The target is a bacterial carrier domain-containing protein.

Target sequence: MDYLTNNLGVEIADIDDETPLFSSGLLDSFTMVDVIMFIEQEGGIKLNPTEVNLDNLDSVSKILRFVESRDG

Starting minibinder sequence: NPPSAIAPLIAWLVDLVKELDRIAGEPGAERRRERILDKIVDFLEDMSPDEQEAVFRALERVSPAFARLLEERIAARRAQ

Modelled complex:
Amino acid sequence: MDYLTNNLGVEIADIDDETPLFSSGLLDSFTMVDVIMFIEQEGGIKLNPTEVNLDNLDSVSKILRFVESRDG
Amino acid sequence: NPPSAIAPLIAWLVDLVKELDRIAGEPGAERRRERILDKIVDFLEDMSPDEQEAVFRALERVSPAFARLLEERIAARRAQ
Repeated sequence: MDYLTNNLGVEIADIDDETPLFSSGLLDSFTMVDVIMFIEQEGGIKLNPTEVNLDNLDSVSKILRFVESRDG
Repeated sequence: NPPSAIAPLIAWLVDLVKELDRIAGEPGAERRRERILDKIVDFLEDMSPDEQEAVFRALERVSPAFARLLEERIAARRAQ
């Protein structure tokens, strides 16, 4: 949450772990680039082309589950 | 089979390129384009030839100029 608030201009009071980020229009396509780069940096992983989808990335909870599944 | 597995990525890349063309000339637009070019090449390196062709076809439809820049970036990386 702090990354989204501090770096992307999203008010923390307006979102929770389940809030749709991209399908809702809250964050744009450019922001998804930043999110992917953040995940790769903090998770120490590289996303495969098949992993870039809303099932993995469209909420904080989905992102966290995805990263933990890859980190093992 | 591969094009359907990466269809969400392709849709997102098309939107990205449309936005890059829309903001062309604005401050920071060229740096953002360069980052996106590099990220797209990274994804292409993990794709099959059929998947790569699908990406290029989709991007050529929305921005032939960007598709050429992408080809040039791939060629430049292979030369290194």

All structures here are models, and the binding effects estimated from them have not been tested by experiment.

## Trial 1: Both interface helices

The binder's Leu9 packs against target Pro49 and Val52, Leu16 against target Ser29, Phe30 and Val33, and Glu19 against target Phe30. Its Lys39 forms a salt bridge with target Glu40. What does L9Q/L16M/E19H/K39Y do?

Result: Predicted affinity falls sharply, and no reliable complex emerges. Placing polar glutamine against nonpolar side chains may contribute. The starting design remains the parent sequence.

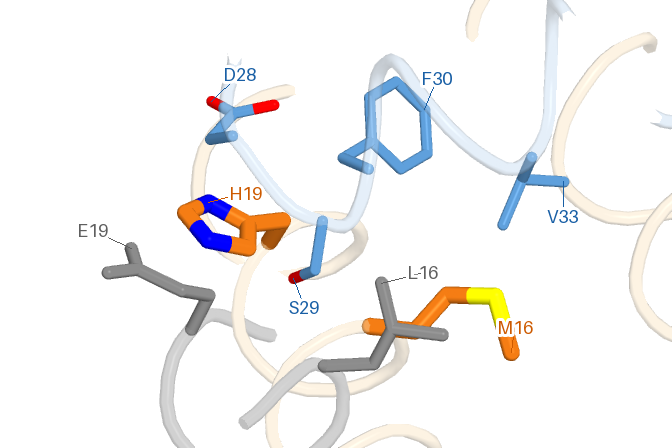
L16M and E19H near target Ser29, Phe30 and Val33, with old side chains gray, new ones orange and target residues blue. Each close-up shows one of several predicted models, with close polar atoms joined by dashes; the text follows the consensus of the predictions, so the two can differ.

## Trial 2: Lys39 and peripheral positions

Binder Lys39 pairs with target Glu40, Ala5 grazes target Thr50, and Leu44 and Asp50 make no lasting target contact. How does A5G/K39M/L44M/D50E fare?

Result: Predicted affinity increases, and this becomes the parent sequence. Met39 trades the salt bridge for packing on target Val33. Binder Asp42 gains a backbone hydrogen bond to target Lys46, and Phe43 reaches target Leu47. Extra nonpolar packing may outweigh an exposed ion pair, although no mutation is tested alone.

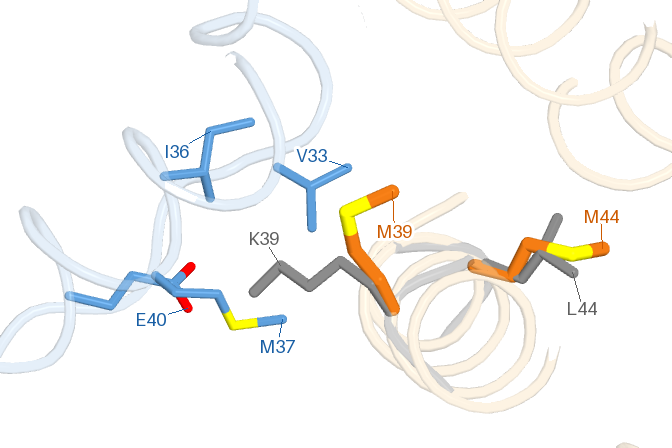
K39M and L44M, with target Val33, Ile36, Met37 and Glu40.

## Trial 3: Aromatic and aliphatic contacts

Binder Trp12 hydrogen-bonds to the backbone of target Ser29 and packs on that residue, Met32, Val33, Ile36 and Val52. Binder Leu20 and Ile23 meet target Phe30, while Phe43 covers target Ile36, Leu47, Pro49 and Val52. What follows from W12F/L20S/I23M/F43L?

Result: The variant is predicted to bind much more weakly. Phe12 lacks the hydrogen bond and loses target Val33 and Ile36, while Leu43 only brushes the surface. Ser20 and Met23 still touch target Phe30. Thinning several nonpolar contacts together probably accounts for the loss.

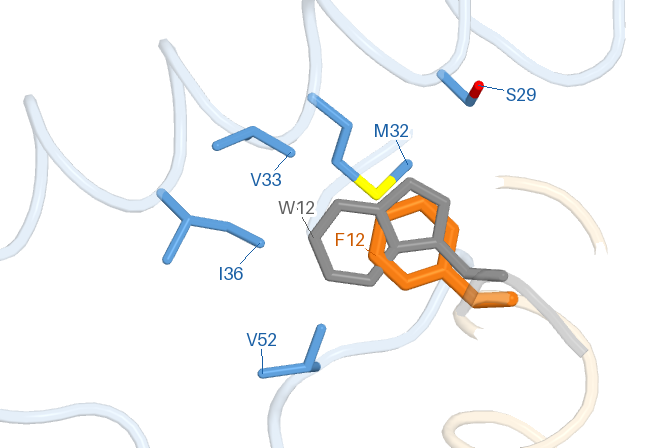
W12F beside target Ser29, Met32, Val33, Ile36 and Val52.

## Trial 4: Larger side chains

Binder Leu16 rests on target Ser29, Phe30 and Val33, and Asp46 pairs with target Lys46 while touching Pro49. How does L16W/D46E compare?

Result: Predicted affinity decreases. Trp16 takes over the hydrogen bond to target Ser29, while binder Trp12 shifts from target Ser29 and Val33 toward Asn53 and Leu54. The tryptophans appear to compete for space. Glu46 loses its salt bridge, though another forms between binder Arg32 and target Asp34.

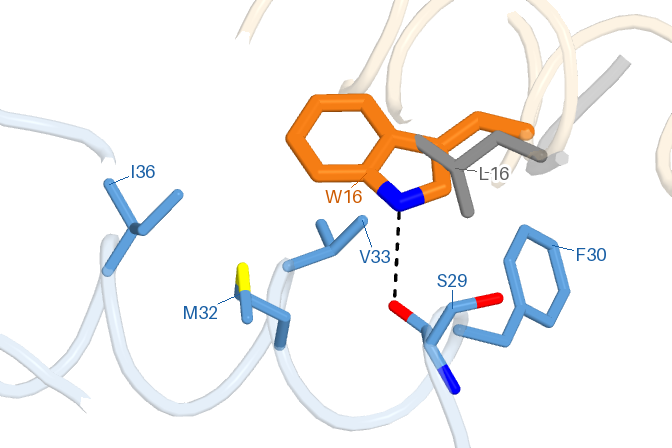
L16W among target Ser29, Phe30, Met32, Val33 and Ile36.

## Trial 5: Around Pro49 and Phe30

Binder Ile6 touches target Pro49, Glu19 and Leu20 touch target Phe30, and Phe43 covers the target patch around Pro49 and Val52. What is the effect of I6V/E19A/L20I/F43R?

Result: The calculation strongly disfavors it and gives no dependable pose. Arg43 is a plausible cause, since it would bring a charge onto a nonpolar surface.

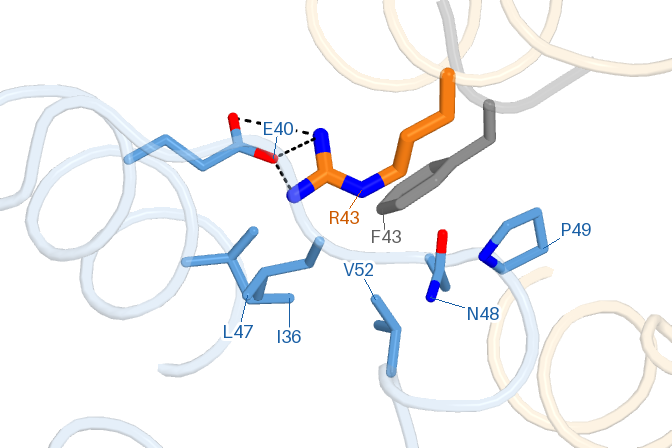
F43R with target Ile36, Leu47, Pro49 and Val52.

## Trial 6: Charges and a ring

Binder Ile6 and Phe43 flank target Pro49, Trp12 spans target Ser29 to Val52, and Asp42 makes a backbone hydrogen bond to target Lys46. What happens with I6R/W12Y/D42E/F43D?

Result: A large predicted loss follows, with the binding mode unresolved. Charges at binder positions 6 and 43 are likely costly to shield from water against the target's proline.

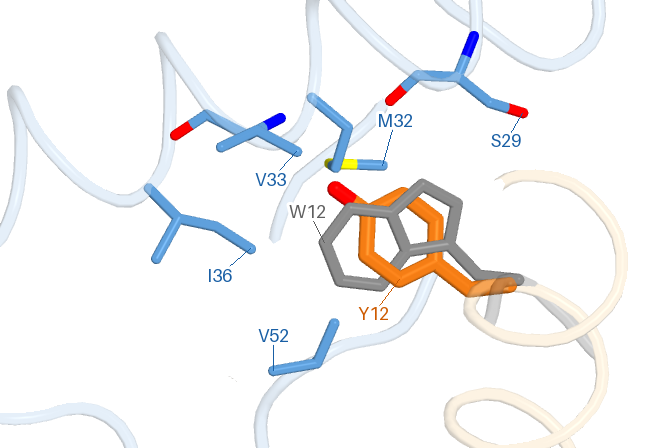
W12Y, overlaid on the parent pose, near target Ser29, Met32 and Val52.

## Trial 7: Positions 3, 12, 19 and 43

Binder Trp12 hydrogen-bonds to target Ser29 and packs around Met32, Glu19 touches target Phe30, and Phe43 covers the target's Pro49 patch. Pro3 has no steady contact. What does P3V/W12I/E19R/F43L bring?

Result: Predicted affinity rises, making this the parent sequence. Ile12 keeps target Met32 and Val52, and Leu43 keeps target Pro49. Arg19 still packs on target Phe30, and both it and binder Asp15 now hydrogen-bond to target Ser29. These bonds may compensate for the smaller side chains. F43L also appears in the disfavored trial 3, so context seems to matter.

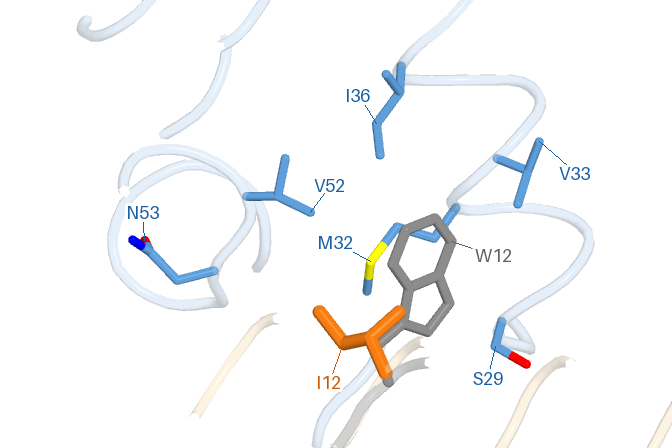
W12I beside target Ser29, Met32, Val33 and Val52.

## Trial 8: Along the first helix

Binder Leu9 packs on target Pro49 and Val52, Ile12 on target Met32 and Val52, and Arg19 engages target Ser29 and Phe30. Glu45 grazes target Lys46. How does L9Y/I12L/R19M/E45R perform?

Result: Predicted affinity drops steeply, and the model finds no convincing placement. Methionine cannot reproduce arginine's side-chain hydrogen bond, and Tyr9 may crowd the target.

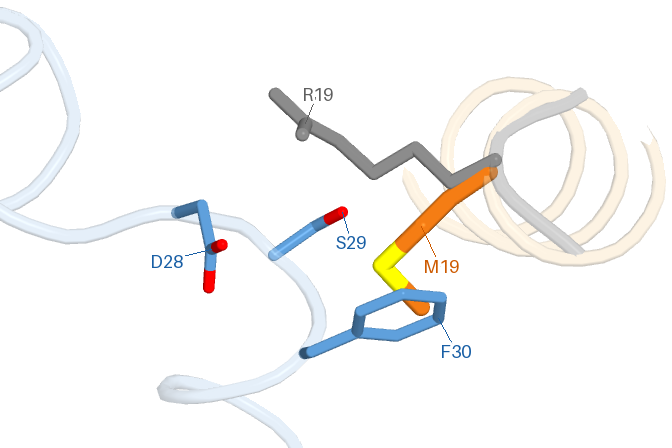
R19M, overlaid on the parent pose, near target Asp28, Ser29 and Phe30.

## Trial 9: The arginines at 19 and 35

Binder Arg19 hydrogen-bonds to target Ser29, and Arg35 pairs with target Asp34 while packing on Met37. Ile12 meets target Met32 and Val52, and Glu45 skims target Lys46. What comes of I12T/R19H/R35L/E45D?

Result: The variant is heavily disfavored by the calculation, and its pose is uncertain. Leu35 cannot form a salt bridge, His19 has less reach, and Thr12 offers less nonpolar surface. Any of these could contribute.

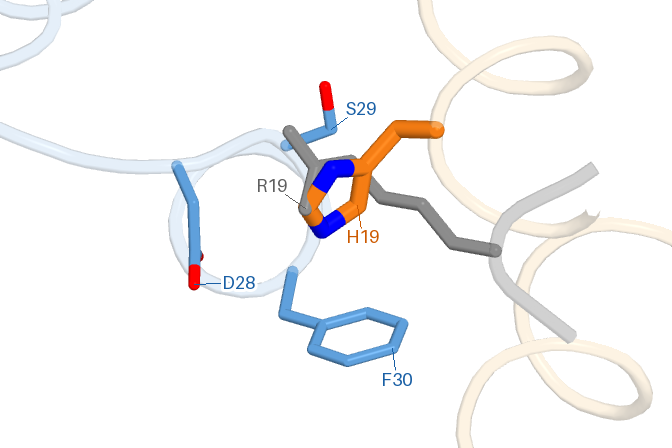
R19H beside target Asp28, Ser29 and Phe30.

## Trial 10: Three leucines and Asp42

Binder Leu9 and Leu43 share target Pro49, Leu20 touches target Phe30, and Asp42 has its backbone bond to target Lys46. How does binding respond to L9M/L20I/D42Q/L43Q?

Result: Much weaker binding is predicted, without a trustworthy complex. Gln43 would put an amide against the target's proline ring, which offers it no hydrogen-bonding partner.

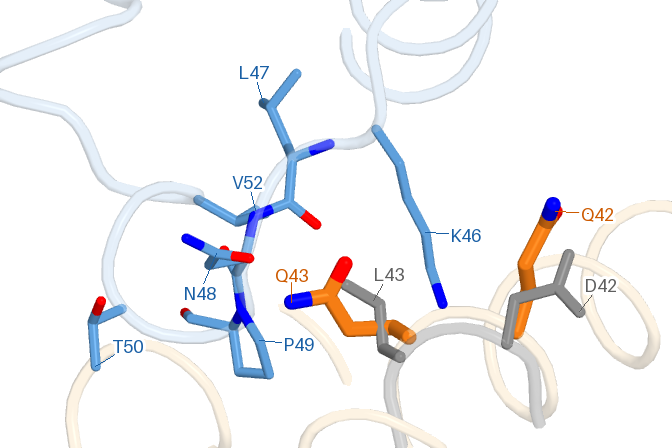
L43Q and D42Q, overlaid on the parent pose, near target Lys46 and Pro49.

## Trial 11: Neighbors of Pro49

Binder Ile6, Leu9 and Met47 surround target Pro49, while Arg32 lies against target Phe30. What does I6S/L9I/R32V/M47L change?

Result: Predicted affinity decreases greatly, leaving no well-defined pose. Ser6 and Val32 shorten contacting side chains, and Ile9 and Leu47 alter the shape around the proline. The fit may depend on shape as well as hydrophobicity.

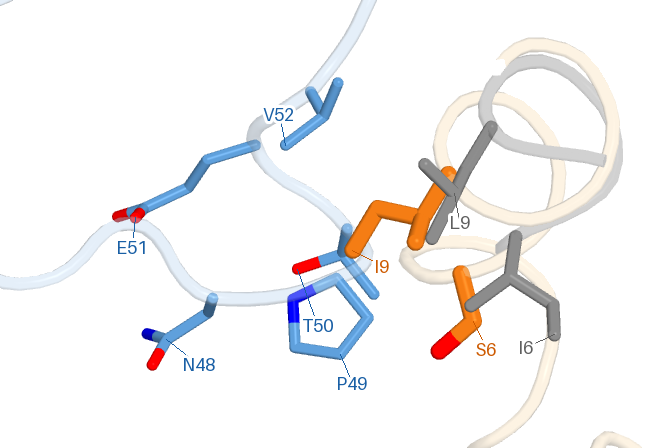
L9I and I6S, overlaid on the parent pose, near target Pro49, Thr50 and Val52.

## Trial 12: The ends of the interface

Binder Leu20 and Ile23 pack on target Phe30. At the other end, Ile6 meets target Pro49 and Asp42 bonds to target Lys46. Where does I6A/L20H/I23A/D42I leave binding?

Result: The predicted loss is large, and no pose is reliable. The alanines probably remove useful packing at both ends, while His20 makes the target phenylalanine's surroundings more polar.

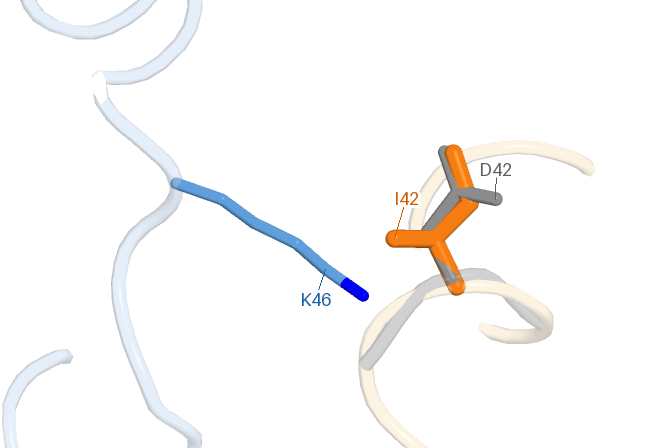
D42I, overlaid on the parent pose, beside target Lys46.

## Trial 13: Moving arginines

Binder Ile6 touches target Pro49, Pro8 target Asn53, Arg32 target Phe30, and Arg35 target Asp34 and Met37. What is the outcome of I6R/P8R/R32V/R35Y?

Result: Predicted affinity falls markedly, with no credible arrangement of the chains. Tyr35 cannot pair ionically with target Asp34, and Arg6 again brings charge toward the proline. Their separate effects are unknown.

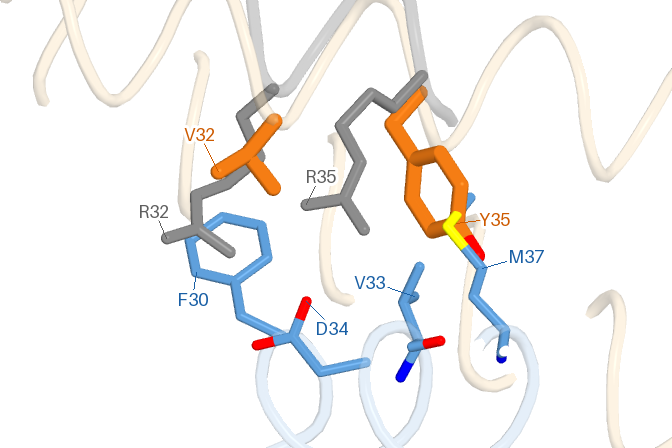
R35Y and R32V, overlaid on the parent pose, near target Phe30, Asp34 and Met37.

## Trial 14: Away from the interface

Neither Asn1, at the binder's N-terminus, nor Ala67, in its fourth helix, stays in contact with the target. What does N1S/A67V do?

Result: The variant is predicted to bind more tightly and becomes the parent sequence. Neither new residue makes a steady target contact, so the interface does not explain the gain.

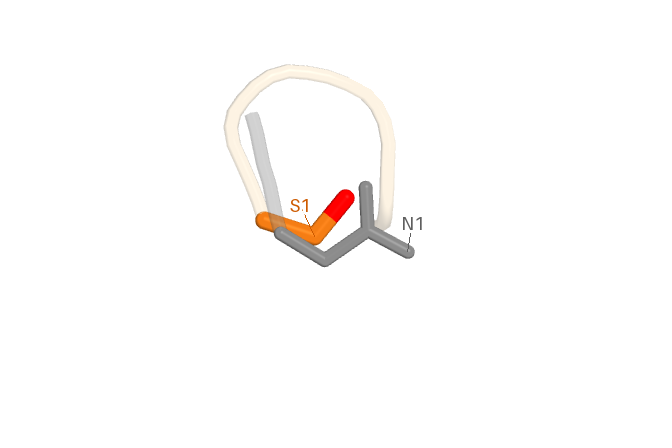
N1S, with no target residue near enough to draw.

## Trial 15: Two contact clusters

Binder Leu16 and Arg19 both engage target Ser29 and Phe30, while Leu43 and Met47 pack on target Pro49. How does L16E/R19T/L43V/M47Q fare?

Result: The calculation strongly disfavors the variant and cannot place it reliably. Glu16 would press a charge against target Phe30 and Val33, and Thr19 may be too short to reach target Ser29.

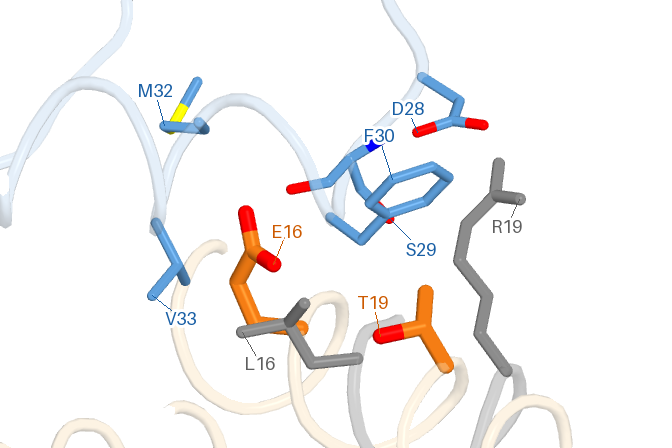
L16E and R19T near target Ser29, Phe30 and Val33.

## Trial 16: The second helix

Binder Arg35 pairs with target Asp34 and touches Met37, and Leu43 rests on target Pro49. What follows from R35Y/L43N?

Result: Predicted affinity decreases substantially, and the pose is again uncertain. Losing the salt bridge, making position 43 polar, or both could be responsible.

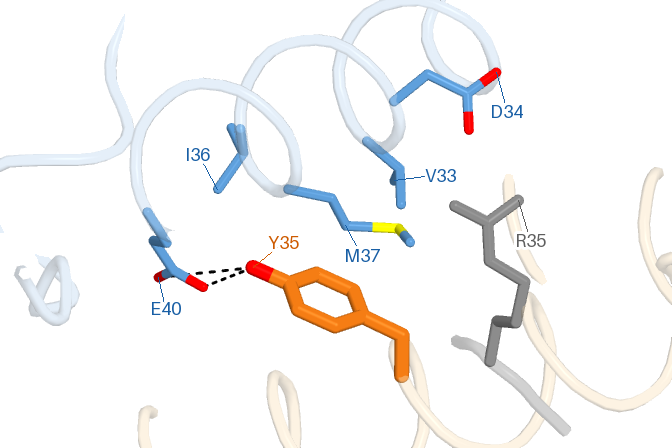
R35Y beside target Val33, Asp34 and Met37.

## Trial 17: Redistributing bulk

Binder Ile12 packs on target Met32 and Val52, and Leu16 on target Ser29, Phe30 and Val33. Gly5 and Glu45 lightly touch target Thr50 and Lys46, respectively. What results from G5D/I12F/L16G/E45R?

Result: The variant is predicted to bind far more weakly. Phe12 exchanges target Val52 for Leu54, Gly16 only skims the surface, and binder Arg19 loses its bond to target Ser29. Removing the leucine probably leaves a gap that the ring does not fill.

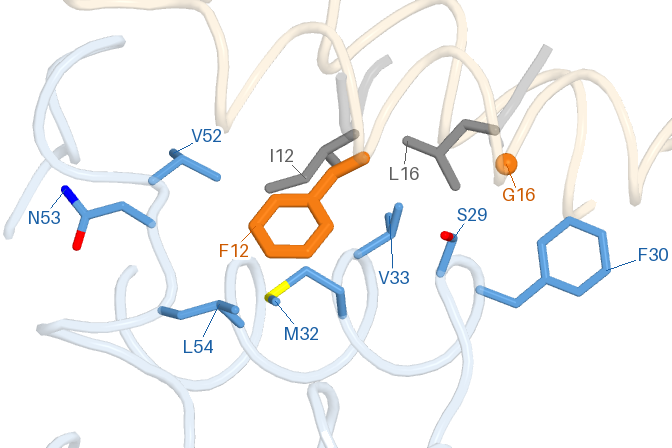
I12F and L16G among target Ser29, Phe30, Met32, Val52 and Leu54.

## What the predictions favor

The best design comes from trial 14 and carries the mutations of trials 2, 7 and 14. Its modeled interface is confident, and its predicted affinity is far above that of the start.

Final sequence: SPVSGIAPLIAILVDLVKRLDRIAGEPGAERRRERILDMIVDLMEDMSPEEQEAVFRALERVSPAFVRLLEERIAARRAQ

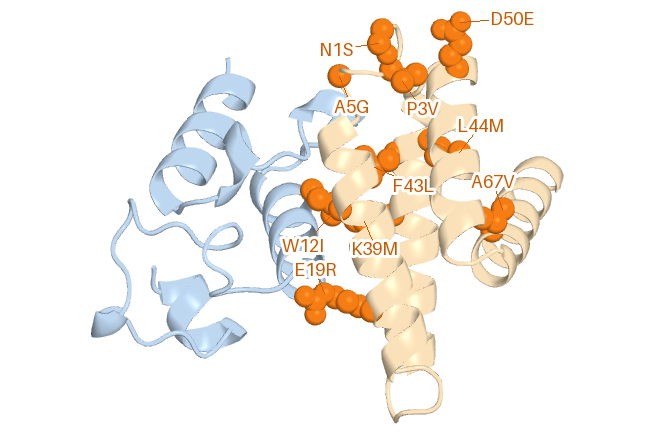
The final complex, with the target pale blue, the binder pale orange and side chains changed from the start as orange spheres.

The predictions favor close nonpolar packing on two target regions. Around target Phe30 and Val33, the binder uses Leu16, Leu20, Ile23, Ile36 and Met39, helped by Arg32. Around target Pro49 and Val52, it uses Ile6, Leu9, Leu43 and Met47, with Ile12 bridging to target Met32. Medium-sized hydrophobic side chains suit these sites.

Polar partners complete the modeled interface: binder Asp15 and Arg19 for target Ser29, Arg35 for target Asp34, and Asp42 and Asp46 for target Lys46.

The calculation disfavors variants with polar or charged residues at binder positions 6, 9, 16 or 43, and those that replace Arg19 or Arg35. Because mutations come in groups, these are patterns rather than isolated effects. The predictions also argue against stripping the packing around target Phe30 or crowding binder positions 12 and 16 with tryptophans together.